Client: The target is a STAS/SEC14 domain-containing protein from Pontibacter.

Target sequence: MEIASEEVFQNSFVRVLYNKAASLLIIKWTRQIDLEERKEGFSWALDFSISQSVKYWLIDDEEIFIITSQEQEWVEGPWTELVATSGILKIAVCLQDHYNSLATLTDFTRRAKDNYLRHGVTQHEVFMDVQTALEWLLTKEE

Starting minibinder: MYEIRLSDRPALLALLNRYEVLYAKYLNRDSPRPIYLFGMRDKETGEEIDVIARDGILYVYPR

The predicted pose of the binder on its target:
């Protein structure tokens, strides 16, 4: 496959890129967002993923410096179960490195990993750089 | 009111360790220059404050 990725959606706060050959969706927030914007971007990405049988997500939070308690509650409540039952096998989140120093966010990412496995088989991991995340997402164990 | 540069990592971490960030609002959704309102709550006292983020600076408004 010569085409690596195709932009399938964008607006003022998110770009969504799709690599069909890799079954990979890249969700890149282009600035800090609020809960409504997170719901809109993620819901679009999920609908697309179901329609195209997407297996792998990369969520690029490079432009995000705060994930609020309201956003964390929405993700842990309704969102995780919906995604975990939709055929997605791996989710990589690329966060800024200051998040490692915040116990609340470390607890949130640990719970997210456990919550996905509680509802299905989706693996969820956090990374500090995109290249490492892509290697993890696309490495196949035979 | 006091100011914290986002690039001042120790000051940012001190703020985020003291306050839980409850919600965020993007105040100028149609502009390329983002302005954010963060509602924060002191983890020990429950005091709520507003923080405005603009151009890499947090403007903290204690009560």
């Amino acid at each position: 496959m010569e085409i690596a990725s195709e932009e399938v959606f964008q607006n003022s706060f998110v770009r969504v890129l799709y690599n069909k050959a890799a079954s990979l969706l890249i969700i890149k927030w282009t600035r800090q967002i609020d809960l409504e914007e997170r719901k809109e971007g993620f819901s679009w990405a999920l609908d697309f993923s179901i329609s195209q049988s997407v297996k792998y997500w990369l969520i690029d939070d490079e432009e995000i410096f705060i994930i609020t308690s309201q956003e964390q509650e929405w993700v842990e409540g309704p969102w995780t179960e919906l995604v975990a039952t939709s055929g997605i096998l791996k989710i990589a989140v690329c966060l800024q490195d200051h998040y490692n120093s915040l116990a609340t966010l470390t607890d949130f990412t640990r719970r997210a990993k456990d919550n996905y496995l509680r509802h299905g088989v989706t693996q969820h991991e956090v990374f500090m750089d995109v290249q490492t995340a892509l290697e993890w997402l696309l490495t196949k164990e035979e | 009111m006091y100011e914290i540069r986002l690039s001042d990592r120790p000051a940012l971490l001190a703020l985020l360790n003291r306050y839980e960030v409850l919600y965020a609002k993007y105040l100028n959704r149609d502009s390329p220059r983002p302005i954010y309102l963060f509602g924060m709550r002191d983890k020990e006292t429950g005091e709520e404050i507003d923080v405005i983020a603009r151009d890499g600076i947090l403007y903290v408004y204690p009560r």

Consultant: All structures and binding changes discussed here are computed predictions, not observations.

Client: The first variant combines R9P and F38W. Binder R9, in helix 1, rests on target H98, and F38, in strand 3, on target Q32, F65 and I66. Is predicted binding poorer than at the start, as my colleague thinks?

Consultant: Yes, it is predicted to be poorer, with no reliable bound arrangement. Proline may disturb the helix, or tryptophan may crowd its neighbours. The start remains the reference, meaning the best design so far, on which each variant is built.

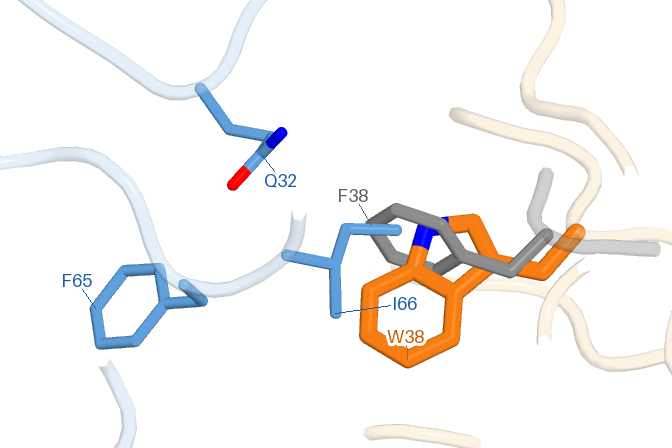
F38W beside target Q32, F65 and I66, with the old side chain gray, the new one orange and target residues blue. The close-ups each come from a single predicted structure, whose polar contacts are dashed; some don't hold up in repeat predictions, and the text doesn't count them.

Client: Binder L22, in strand 2, shares a backbone hydrogen bond with target Q70. Is the L22V variant a stronger binder?

Consultant: No, it is predicted to be far weaker. No dependable complex emerges to show why.

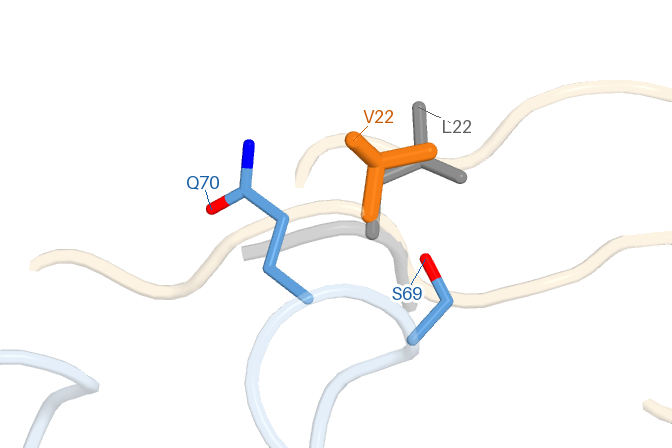
L22V beside target S69 and Q70.

Client: Binder Y26, also in strand 2, lies against target R31 and hydrogen-bonds to it. What consequence does Y26N have?

Consultant: Predicted binding becomes stronger, and Y26N enters the reference. N26 hydrogen-bonds to target E37 and, through its backbone, to D34, although binder F38 loses touch with target F65. A small polar residue probably suits this acidic patch better.

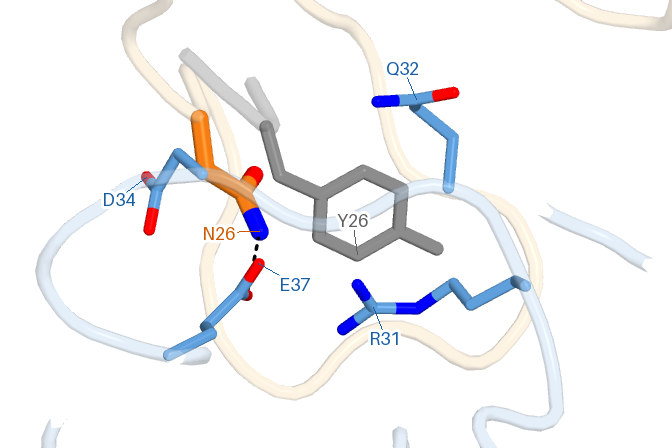
Y26N with target R31, Q32, D34 and E37.

Client: In strand 2, binder E20 hydrogen-bonds to target S69, while V21 pairs with that residue's backbone and touches target I66 and T68. Is E20Q with V21Y expected to enhance or reduce affinity?

Consultant: It is expected to reduce it greatly, leaving the binder's placement uncertain. Tyrosine may be too bulky where the backbones meet, but the two replacements cannot be separated.

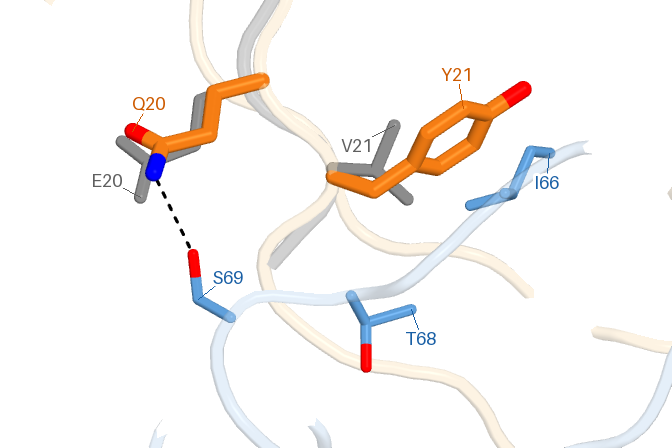
V21Y and E20Q near target I66, T68 and S69.

Client: V21I changes that same valine, and comes with N26P at the binder's link to target D34 and E37. My colleague suspects poorer binding. Do you agree?

Consultant: Yes, modelled binding is far poorer, without a credible complex. Proline lacks both a backbone NH and asparagine's amide, so it could break those links. The larger isoleucine may also contribute.

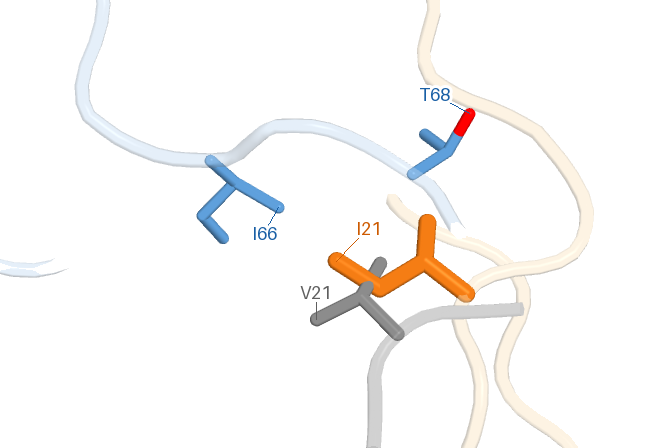
V21I beside target I66 and T68.

Client: With N26 present, does L22V, at the backbone bond to target Q70, give a stronger binder?

Consultant: No, a weaker one is predicted. The bond survives, binder L58 gains contact with target F65, and binder R29 loses its salt bridge to target E37. None of this clearly explains the decline.

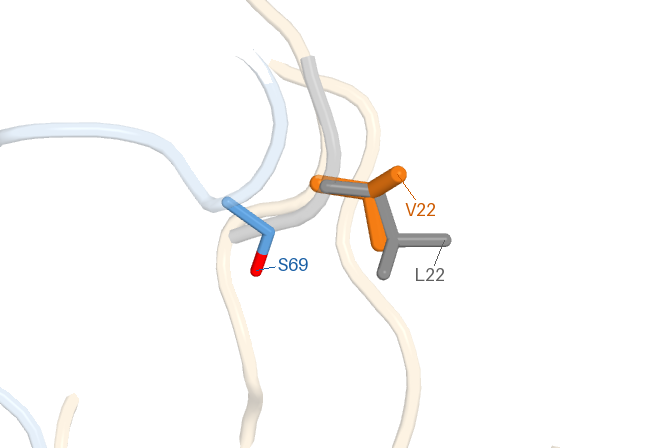
L22V next to target S69.

Client: Binder Y23, in strand 2, leans on target Q70, while loop residue D30 has no lasting target contact. What do Y23Q and D30E together do to binding?

Consultant: Predicted binding is essentially unchanged, so neither is kept. Q23 still meets Q70, and E30 stays free. Binder R29 and K43 lose their respective links to target E37 and T104, apparently at little cost.

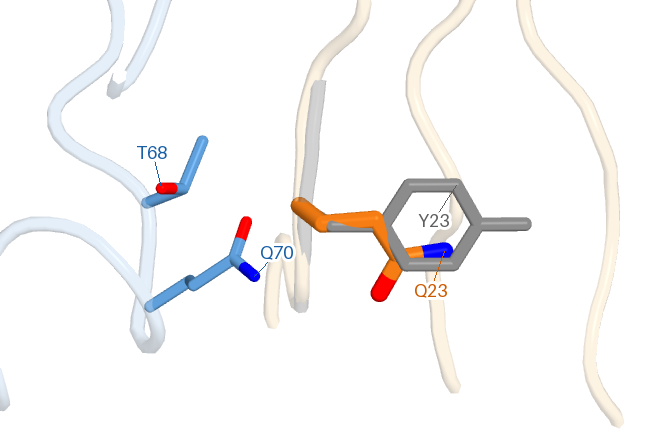
Y23Q with target T68 and Q70.

Client: Binder R29, in a loop, forms salt bridges with target D34 and E37. Should R29H enhance or reduce affinity?

Consultant: It is expected to reduce it. Histidine makes no persistent contact, probably because it is too short, and mostly uncharged, to engage these carboxylates.

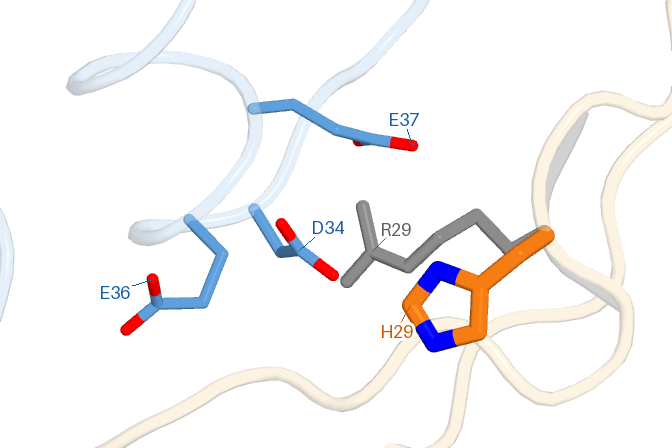
R29H near target D34, E36 and E37.

Client: Binder L16, in helix 1, nestles against target I66 and L102. Is it true, as my colleague thinks, that the L16K variant binds more poorly?

Consultant: Yes, far more poorly in the prediction. Lysine hydrogen-bonds to the backbone of target F65, but binder L13 loses target H98 and S101, and R29 loses its E37 bridge. Placing a charge in a hydrophobic patch is the likely cost.

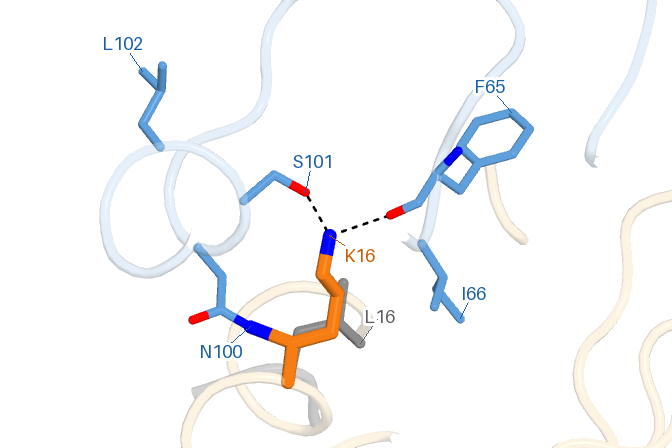
L16K among target F65, I66, N100, S101 and L102.

Client: Binder L6, in a loop, touches target F65, and R9 touches target H98. Is the variant with L6I and R9K a stronger binder?

Consultant: Yes, it is predicted to be stronger, and both replacements join the reference. I6 keeps the F65 contact, K9 hydrogen-bonds to target Q96, and binder L12, F38 and L58 now also reach F65. Fuller packing around that ring may outweigh R29 losing its E37 bridge, though neither replacement can be credited alone.

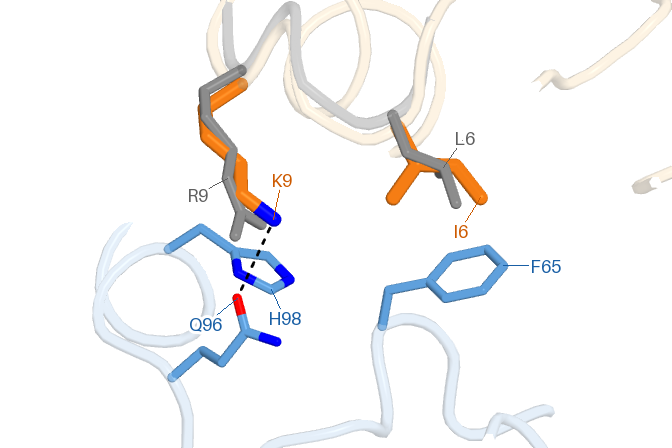
R9K and L6I with target F65, Q96 and H98.

Client: On this reference, what consequence does L22V have, again at the backbone pairing with target Q70?

Consultant: Computed binding becomes weaker. The pairing holds, while binder L12 loses target F65. Valine generally suits strands, so I infer that leucine's particular shape matters here.

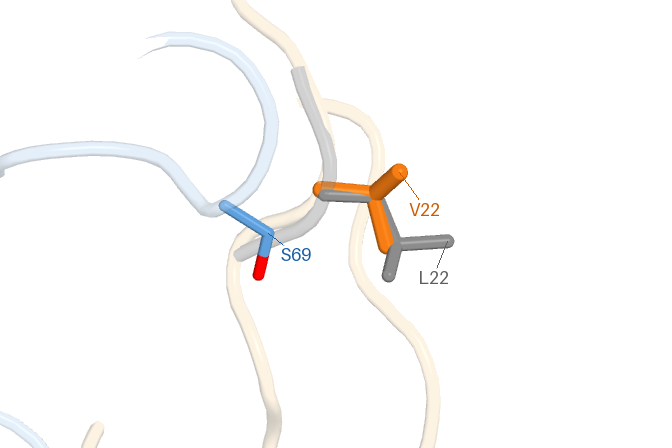
L22V alongside target S69.

Client: Binder A24, in strand 2, sits against target D34. Is A24H expected to be affinity-enhancing or affinity-reducing?

Consultant: It is expected to be strongly reducing. The binder finds no convincing placement, perhaps because a ring cannot fit where a methyl group does.

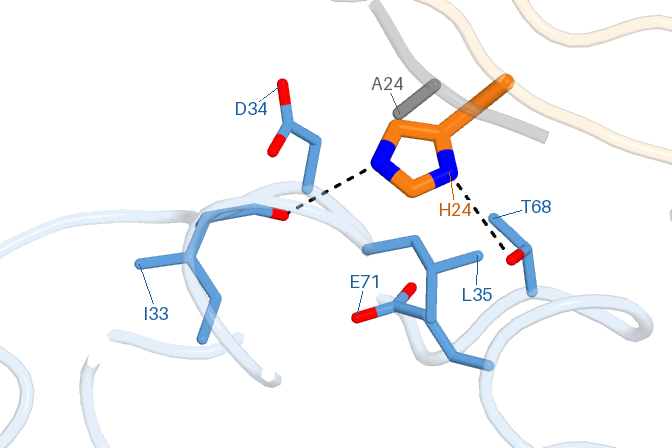
A24H among target I33, D34, L35, T68 and E71.

Client: Next is N26Y with L58E. Binder N26 bonds to target D34 and E37, and L58, in strand 5, contacts target F65. My colleague expects poorer binding. Your opinion?

Consultant: Predicted binding is indeed far poorer, with no trustworthy complex. Tyrosine undoes an earlier gain, and glutamate puts a charge beside a hydrophobic ring, so both may contribute.

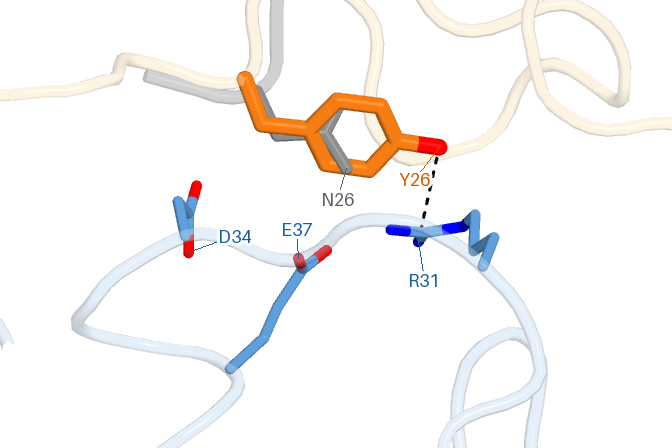
N26Y near target R31, D34 and E37.

Client: Does L22F, at the binder residue paired with target Q70, make a stronger binder?

Consultant: No, it is modelled as weaker. F22 only grazes target T68, S69 and Q70, the backbone bond is gone, and binder Y23 loses Q70. The ring may push the strand out of position.

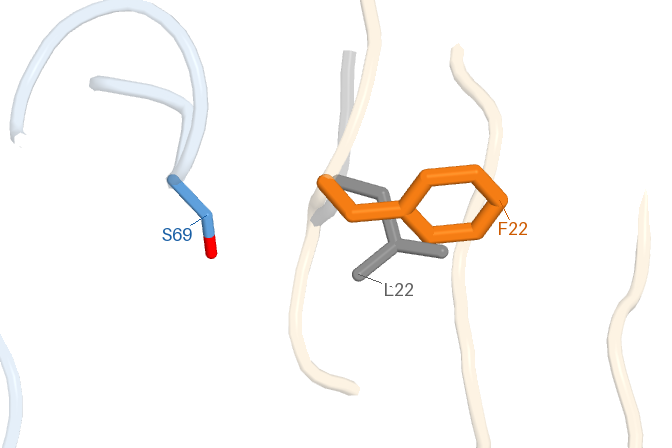
L22F beside target S69.

Client: What consequence does L58W have, given that this binder leucine lies on target F65?

Consultant: Predicted binding weakens. W58 meets target I66 instead, and binder N17 gains a hydrogen bond to the backbone of target S101, but binder F38 loses Q32 and F65. The large indole probably disturbs the neighbouring packing.

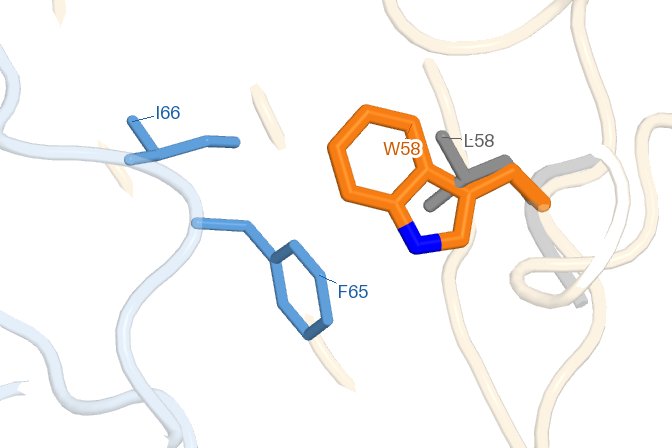
L58W with target F65 and I66.

Client: Would L16M, at the binder's contact with target I66 and L102, enhance or reduce affinity?

Consultant: It is expected to reduce it. Methionine keeps both contacts and adds target F65, so contacts do not explain this. The branched, less flexible leucine may simply fit better.

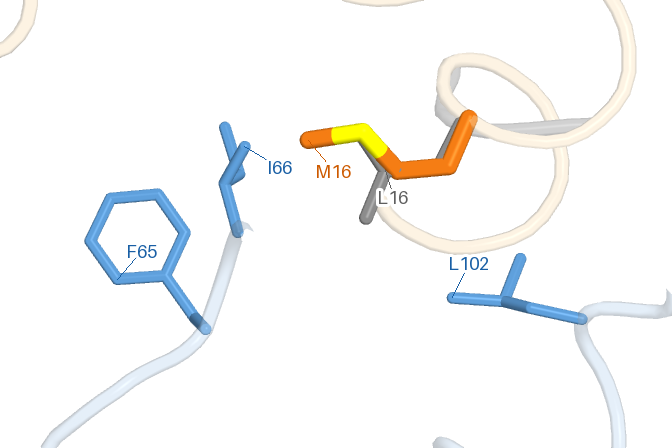
L16M near target F65, I66 and L102.

Client: Binder Y36, in strand 3, hydrogen-bonds to target R31, E37 and the Q32 backbone, and rests on Q32, I33 and D34. Does the Y36F variant bind more poorly, as my colleague thinks?

Consultant: No, it is predicted to bind far more strongly, and becomes the reference. F36 keeps the packing without the hydrogen bonds. Binder N26 now also presses against E37, while L12 leaves F65. Perhaps the hydroxyl's bonds do not repay the cost of stripping away its water.

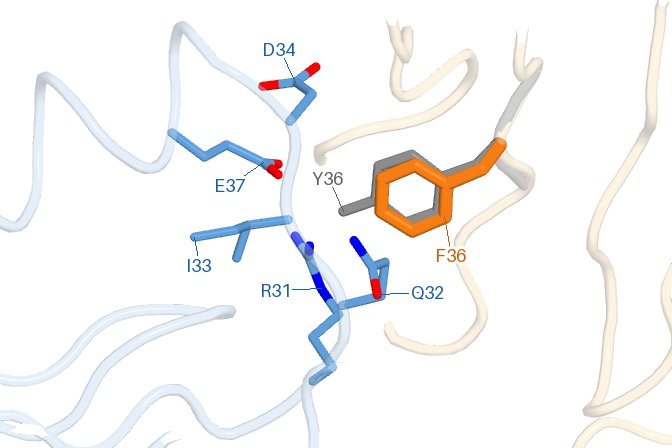
Y36F among target R31, Q32, I33, D34 and E37.

Client: Binder N17, in helix 1, just brushes target S101 and L102. Is the N17K variant a stronger binder?

Consultant: No, predicted binding is about equivalent, so N17 stays. Lysine settles against S101, a contact that seems to add little.

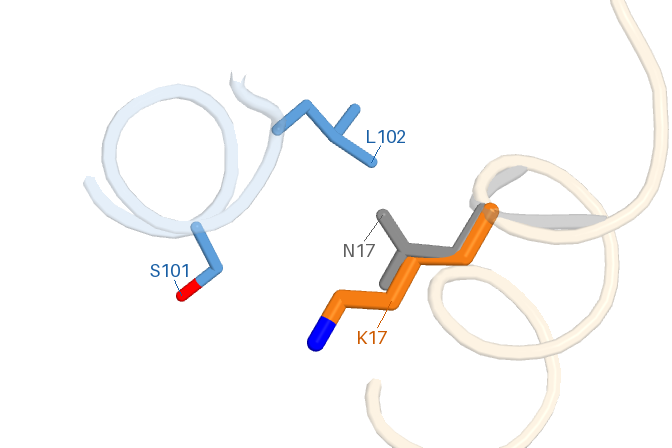
N17K beside target S101 and L102.

Client: What consequence does Y23Q have alone, where the binder's tyrosine rests on target Q70?

Consultant: Essentially none for predicted binding, and the reference stands. Glutamine preserves the contact, suggesting that the ring is dispensable.

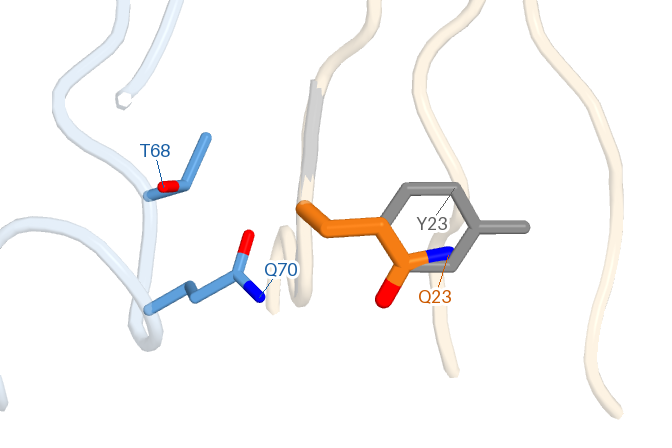
Y23Q near target T68 and Q70.

Client: Which design is best overall?

Consultant: The one carrying L6I, R9K, Y26N and Y36F. It is predicted to bind far better than the start, with a confidently modelled interface.

Its sequence: MYEIRISDKPALLALLNRYEVLYAKNLNRDSPRPIFLFGMRDKETGEEIDVIARDGILYVYPR

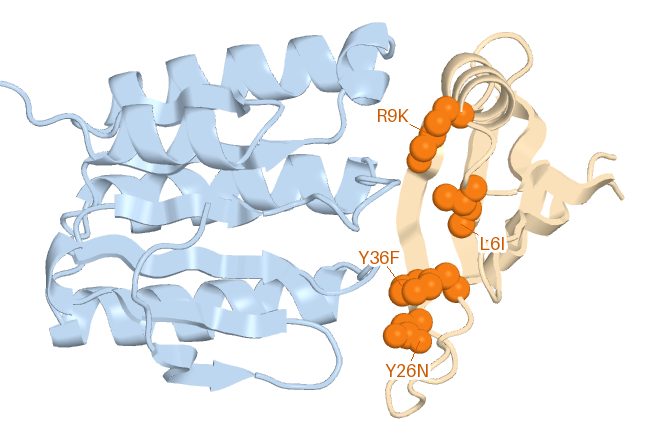
The whole final complex, with the target pale blue, the binder pale orange and side chains that differ from the start as orange spheres.

Client: What does this target want from a binder?

Consultant: The predictions favor moderately sized hydrophobic side chains around target F65, I66 and L102, supplied by binder I6, L13, L16, F38 and L58. I6 is favored as a pair with K9, which reaches target Q96. Avoid lysine or methionine at binder position 16, and tryptophan at 58.

They also favor backbone pairing with target S69 and Q70 through binder V21 and L22, with leucine preferred to valine or phenylalanine at 22. Small alanine suits 24 far better than histidine, whereas 17 and 23 tolerate the polar replacements tried. Both proline-containing variants fare worse, though each carries a second replacement.

Around target Q32 to E40, the predictions favor a small hydrogen-bonding asparagine at binder position 26 and a long, positive arginine at 29, which in the final design lies on E37 and forms a salt bridge with E40. At binder position 36, they favor an aromatic ring without the hydroxyl.